User: The target is a xylose isomerase domain protein TIM barrel from Halobacteria.

Target sequence: MTSIGFQLYSLHAVDESLPTVIERVGETGFEGVEFAGLDDADVTSVDAALDQSEVAPAGAHVGLNEIEADAEGISETYRDLGCESVAVPWLDPEHFASREAVTETAGRLADAATLLANYGLDLHYHNHDQEFIELDGGPALEYLLDTTDDVGLQLDLGWAGAAGYEPLSFLETHADRIDLVHLKDYDAAAGETVEVGEGDLDIEATVELVRDLDFEWLVYEAEERPDSYETLDHAADIVTEYW

Starting minibinder: MSLEEAEKKVERKLDNIESLIRYIKRGKGKGSGDPSYDIYRAYQNVFRIIKENPGISDELRERAKAAFEELKSYAEENNVEVYGLEELEEQFSQ

Modelled complex:
Amino acid sequence: MTSIGFQLYSLHAVDESLPTVIERVGETGFEGVEFAGLDDADVTSVDAALDQSEVAPAGAHVGLNEIEADAEGISETYRDLGCESVAVPWLDPEHFASREAVTETAGRLADAATLLANYGLDLHYHNHDQEFIELDGGPALEYLLDTTDDVGLQLDLGWAGAAGYEPLSFLETHADRIDLVHLKDYDAAAGETVEVGEGDLDIEATVELVRDLDFEWLVYEAEERPDSYETLDHAADIVTEYW
Amino acid sequence: MSLEEAEKKVERKLDNIESLIRYIKRGKGKGSGDPSYDIYRAYQNVFRIIKENPGISDELRERAKAAFEELKSYAEENNVEVYGLEELEEQFSQ
Repeated sequence: MTSIGFQLYSLHAVDESLPTVIERVGETGFEGVEFAGLDDADVTSVDAALDQSEVAPAGAHVGLNEIEADAEGISETYRDLGCESVAVPWLDPEHFASREAVTETAGRLADAATLLANYGLDLHYHNHDQEFIELDGGPALEYLLDTTDDVGLQLDLGWAGAAGYEPLSFLETHADRIDLVHLKDYDAAAGETVEVGEGDLDIEATVELVRDLDFEWLVYEAEERPDSYETLDHAADIVTEYW
Repeated sequence: MSLEEAEKKVERKLDNIESLIRYIKRGKGKGSGDPSYDIYRAYQNVFRIIKENPGISDELRERAKAAFEELKSYAEENNVEVYGLEELEEQFSQ
């Protein structure tokens, strides 16, 4: 049974504490949050906000270098919050620019996944659009997934669409490698991501497919209004209408 | 797209750019990606909209440039890497 969550990066410029932001998410229909760092918030205070708001931890975005530098500390932090996985959300385009670069990237991610597995955390990779650069035989992202089984995919539908791919077809093709899907919208003609409901993504079909394939999480993310709860209010309306 | 709609889109992109610059300047880590890549992409959209809508006000054009100069100055003073900085500088020079 798929849960509906909210990626807190969507509110990264709101001038309130992380516990307060979590409480605001808890006033909506969202069942969980995905972290984008803790912004120096005390882990105990964040955990209390999750409990009081009845909001589950869906996971966290953590940089690859951070994992390589301190896998134990990363694991303690996010396991204490109740996360079962983290995702690397960004690697510069050069990491995907050739099969050799992808092979090296896959090795680093696999090593990071092995380190985290010692502490009971799974590792996923979260795409943007640079991972869709065409290599012989398909996009670099597919070559990455073929190169290692140790790292899952956190598929962002909006970035896949912005890159010129059909997001739901890509989701269905790679479903066995995915536990968490980002609900993000896109304008295919512009090659950009947009607020959910303002672009080309078929939201109704997305929800139907996500439920049919029974992913663990569908997580809302939009980057259009990061300094305002308008994004959260809009996201709550999307959940009410489609979820 | 009407000129009014184009200007509103540019304003929203600039709001986001300015917010991301503040995020970078606070030094709070990477979050959900690379904020400088997000800024770069937002600028590519701004340049596309302006090219398609030459009537976009001088005020919005000046605002876009001012935000970039703020980012550039911060990056140089603090040795912060900014995705596509040289490309953006070339684009503003044209």

All structures and binding effects discussed here come from computation, not measurement.

What does N to R at position 45, in the binder's second helix, do?

Expert: The edit is predicted to be neutral, so the starting design remains the current lead. N45 packs against the target's E192 and hydrogen bonds to it. Arginine keeps the packing, forms a salt bridge instead and reaches the backbone of target A190 and G191, with no evident net gain.

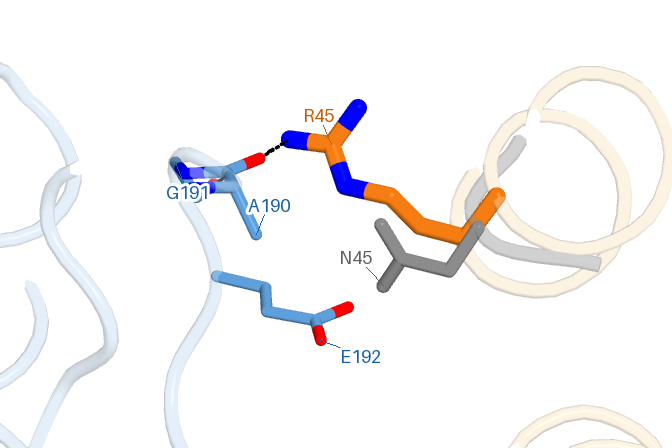
N to R at position 45 beside target A190, G191 and E192, with the old side chain gray, the new one orange and target residues blue. These views use one predicted model apiece and draw its polar contacts as dashes; the text goes by what most predictions agree on, which may be fewer bonds.

User: What about S to Y at position 19 with P to I at position 35?

Expert: This variant is predicted to bind worse. S19, in the first helix, only grazes target H12, A13, P226 and D227, while P35, in the second, brushes target Y9. The variant has no reliable modelled pose, so contacts cannot explain the loss or assign it to either edit.

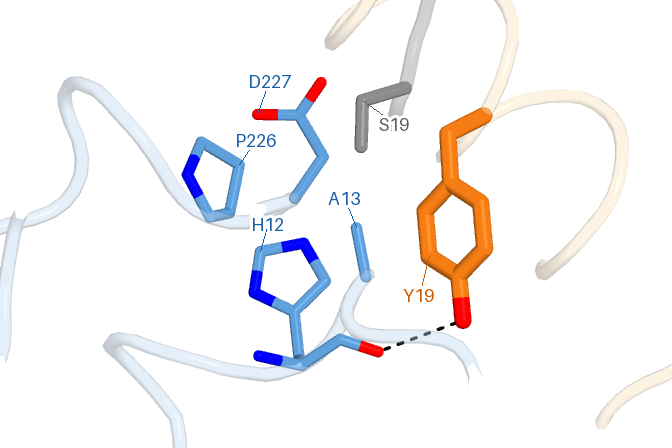
S to Y at position 19, near target H12, A13, P226 and D227.

User: And D to E at position 34 with R to K at position 41, both in the second helix?

Expert: Predicted affinity rises sharply, and this becomes the current lead. D34 lies against target W90, near the like-charged D92. The longer glutamate keeps W90 and both packs against and hydrogen bonds to target H128, although it approaches the acidic E221. K41 retains arginine's salt bridge to target D129 and packing on W159, but loses a hydrogen bond to the G191 backbone.

The binder's Y37 also gains contacts with target P93, H128 and Q130, while its S32 lets go of Y9, H61 and E221. A snugger fit around H128 may explain the gain, but neither edit can be credited alone.

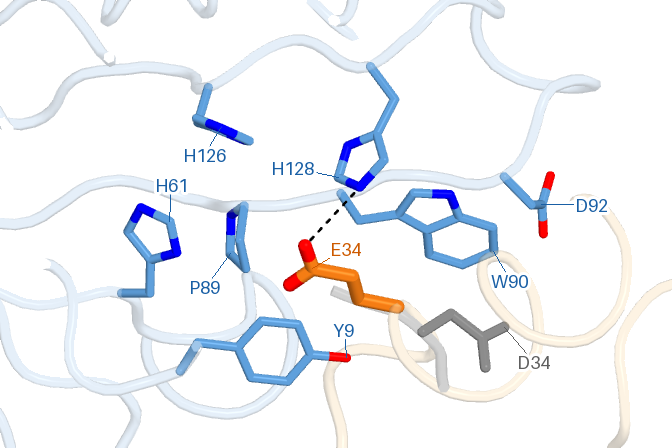
D to E at position 34, with target residues including W90, D92 and H128.

User: How does N to R at position 45 fare on this background?

Expert: Here it is predicted to be deleterious. Arginine again trades the hydrogen bond to target E192 for a salt bridge, now without the backbone bonds to A190 and G191. The binder's Y23 gains a bond to the backbone of target A36. These contacts do not clearly account for the decline.

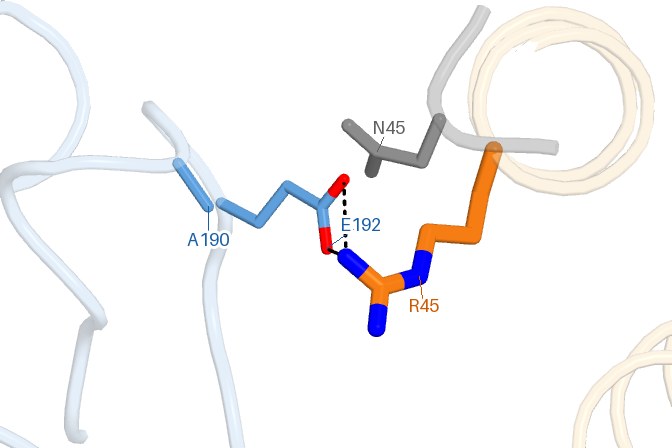
N to R at position 45, beside target A190 and E192.

User: What happens with Y to S at position 23 and G to Y at position 31?

Expert: The variant is far inferior to the current lead by the score. Y23, in the first helix, rests against target Y9 and H12, whereas serine offers only a hydrogen bond to H12. In the binder's loop, G31 scarcely meets the target, and its replacement packs on target A36. The pose shifts, and the binder's E34 loses its bond to H128. Either the lost ring or new bulk in a flexible loop could be responsible.

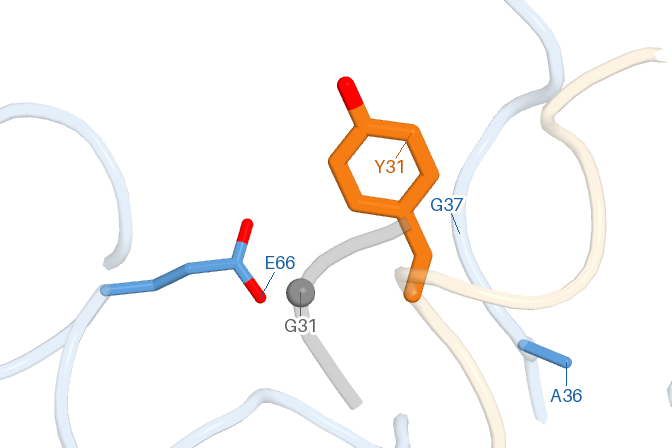
G to Y at position 31, near target A36, G37 and E66, with the old binder laid onto the new pose.

User: What about S to A at position 19?

Expert: Predicted affinity falls. In the current lead, S19 hydrogen bonds to target H12. Alanine has no hydroxyl and leans on target P226 instead. The binder's K13 and R22 gain salt bridges to target E224 and D227, but its E34 loses hold of H128, which may matter more.

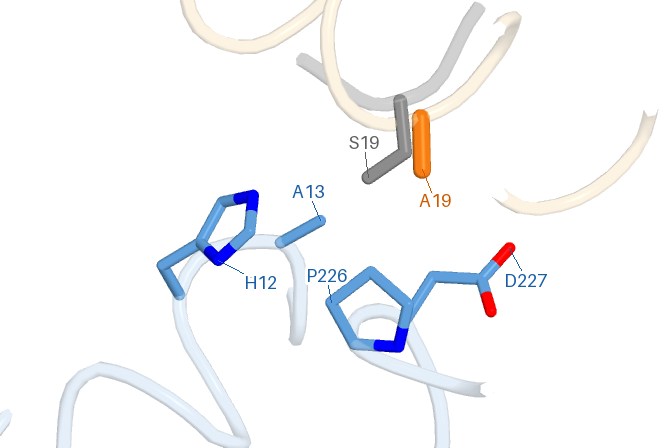
S to A at position 19, near target H12, A13, P226 and D227.

User: And S to K at that position?

Expert: Lysine is predicted to be very damaging. It gives up the bond to target H12, packs against P226 and D227, and forms a salt bridge with D227. Meanwhile, the binder's Y37 loses its bond to target Q130, and its K41 comes off W159. Perhaps the new contacts draw the binder away from more valuable ones.

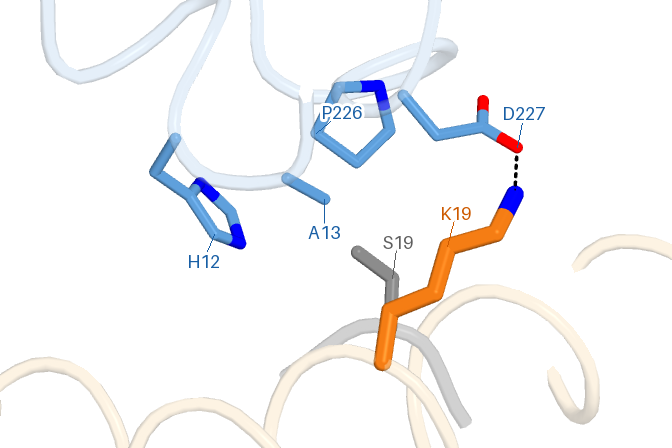
S to K at position 19, near target H12, A13, P226 and D227.

User: What comes of Y to Q at position 37 with N to G at position 45?

Expert: The pair is predicted to bind much worse. Y37 packs among target W90, P93, H128 and Q130 and hydrogen bonds to D129 and Q130. Glutamine keeps only W90, through packing and a hydrogen bond, and the binder's Y83 loses its contact with W90. Glycine hardly reaches target E192 and may also destabilize the helix. Losing the broad aromatic ring is a plausible cause, though the two effects cannot be separated.

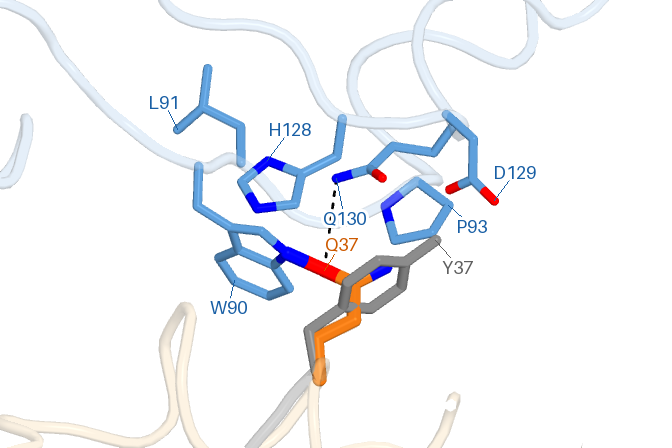
Y to Q at position 37, with target residues including W90, P93, H128, D129 and Q130.

User: What about K to Q at position 41 with N to Y at position 45?

Expert: Predicted affinity drops steeply. Uncharged glutamine loses lysine's salt bridge to target D129 and its packing on W159. Tyrosine still lies against target E192, but without asparagine's hydrogen bond. The binder's E34 also parts from H128. Both edits remove polar links to acidic residues, so either or both may contribute.

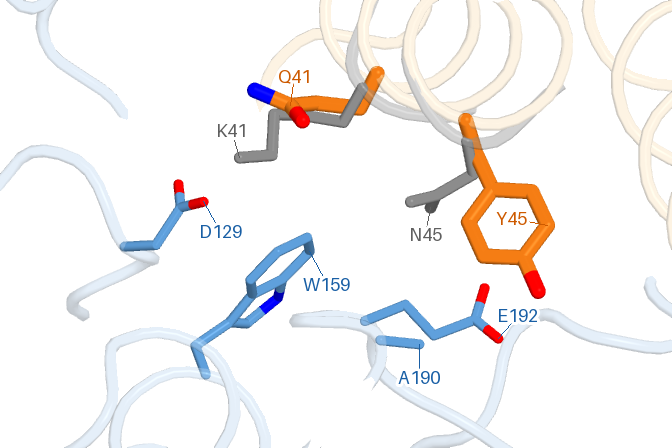
K to Q at position 41 and N to Y at position 45, with target D129, W159, A190 and E192.

User: And Y to L at position 83, in a loop of the binder?

Expert: Leucine is inferior by the score. Y83 spreads across target W90, D92 and P93, while leucine touches only W90. The binder's S19 and L20 also lose contacts with target H12, and its E34 loses the bond to H128. A flat ring probably covers this patch better than a shorter, branched side chain.

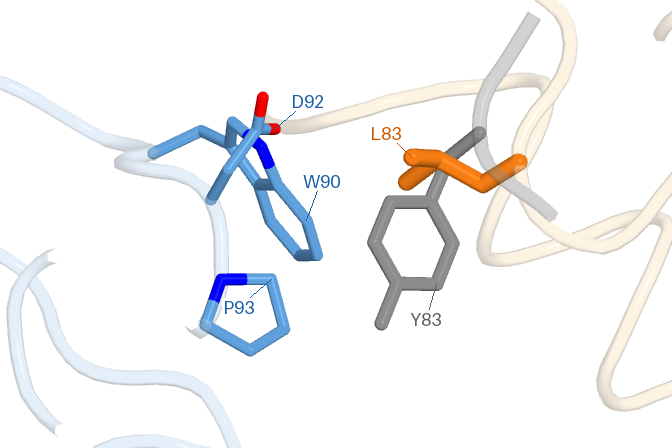
Y to L at position 83, beside target W90, D92 and P93.

User: What does Y to R at position 23 do?

Expert: It is predicted to be deleterious. Arginine packs on target Y9 and H12 just as tyrosine does, so the local contacts explain little. The binder does lose the salt bridge from its K28 to target D39, and the bond from S19 to H12. A rigid ring may hold this region in place better than a flexible chain.

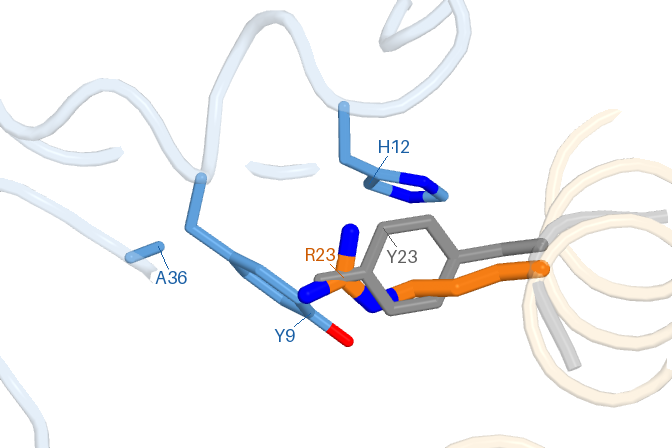
Y to R at position 23, near target Y9, H12 and A36.

User: How about R to L at position 22, in the first helix?

Expert: This edit is predicted to be tolerated, with no clear change, and is not carried forward. Neither side chain makes a lasting contact with the target. The bond from the binder's S19 to target H12 disappears, which suggests that it is dispensable.

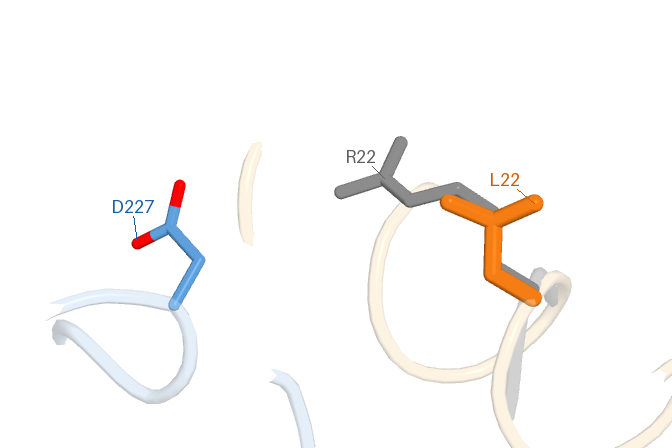
R to L at position 22, near target D227.

User: And D to H at position 38, in the second helix?

Expert: Histidine is predicted to be beneficial, giving a new current lead. D38 hydrogen bonds to target Y9 but sits near the like-charged E223. H38 keeps that bond, packs against Y9 and adds a hydrogen bond to target H128. The binder's E34 gains packing on target P89 and is no longer close to E221, while S19 loses its bond to H12. Relief of repulsion and a better-fitting ring are both likely contributors.

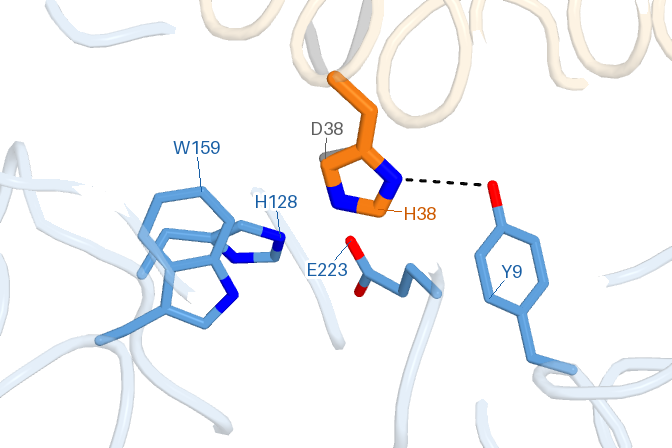
D to H at position 38, among target Y9, H128, W159 and E223.

User: What about I to V at position 50, also in the second helix?

Expert: The effect is predicted to be neutral, and the current lead stays. Neither residue touches the target consistently, and trimming a methyl group alters no contacts.

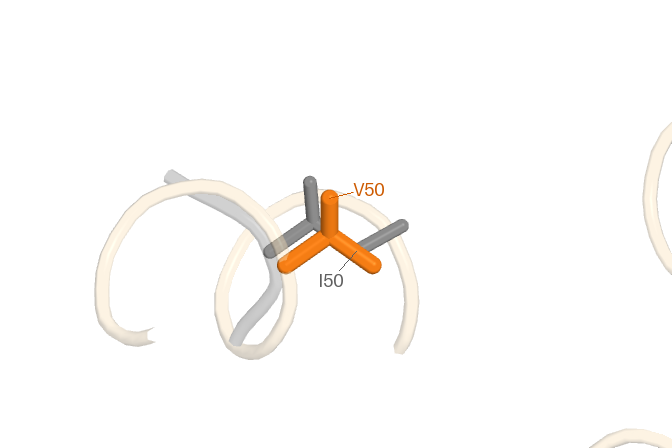
I to V at position 50, with no target residue close enough to be drawn.

User: What does N to R at position 45 do with H38 present?

Expert: The variant is predicted to bind better and becomes the current lead. Arginine once more packs on target E192 and replaces the hydrogen bond with a salt bridge. In the binder's loop, K28 gains packing on target D39 and a salt bridge to D40, and K30 settles against Y9. The E192 salt bridge also appears in the neutral and deleterious cases, so it cannot explain the gain alone; the surrounding residues seem to decide its value.

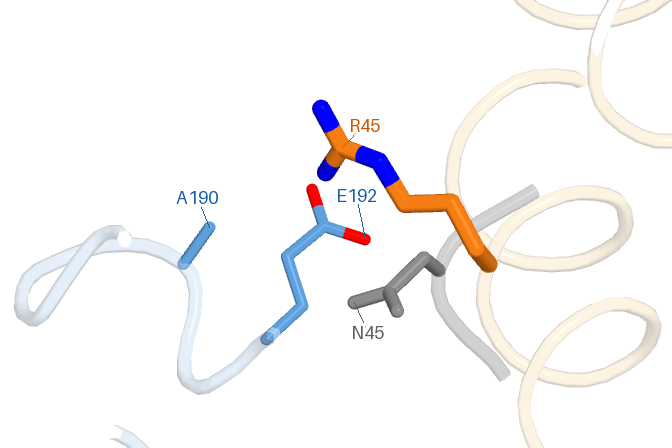
N to R at position 45, next to target A190 and E192.

User: Which design is best overall, and what does this target want from a binder?

Expert: The best carries D to E at position 34, D to H at position 38, R to K at position 41 and N to R at position 45. It is predicted to bind far better than the starting design, with a confidently modelled interface.

Final sequence: MSLEEAEKKVERKLDNIESLIRYIKRGKGKGSGEPSYHIYKAYQRVFRIIKENPGISDELRERAKAAFEELKSYAEENNVEVYGLEELEEQFSQ

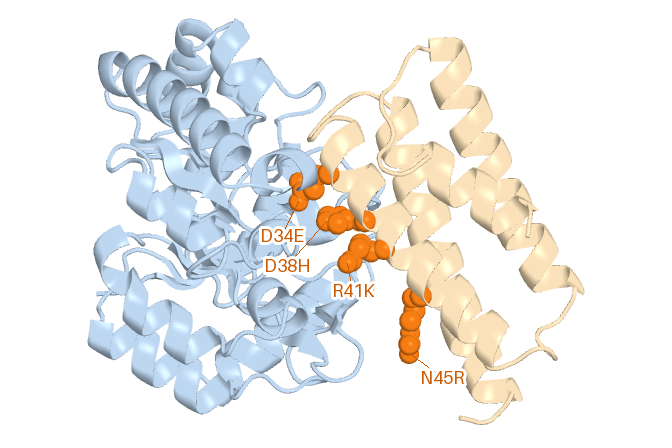
The whole final complex, with the target pale blue, the binder pale orange and side chains that differ from the start as orange spheres.

The predictions favor an interface built on the binder's second helix. Glutamate at 34 reaches target W90 and H128, tyrosine at 37 fills the patch from W90 and P93 to Q130, and histidine at 38 links Y9 with H128. Lysine at 41 pairs with target D129 and rests on W159, though its support comes only from paired edits. Arginine at 45 meets target E192 but is favored only once H38 is present.

Around that helix, the predictions favor tyrosine at binder position 23, against target Y9 and H12, and at 83, over W90, D92 and P93. The binder's K13 and K28 pair with target E192 and D40, while positions 22 and 50 tolerate the edits tried. The predictions argue against aspartate at 38 near target E223, against replacing the small serine at 19, and against trading the interface tyrosines for smaller or more flexible side chains. Although this surface is acidic, a new salt bridge does not by itself raise predicted affinity, particularly when contacts around target H128, Q130 and W159 are lost.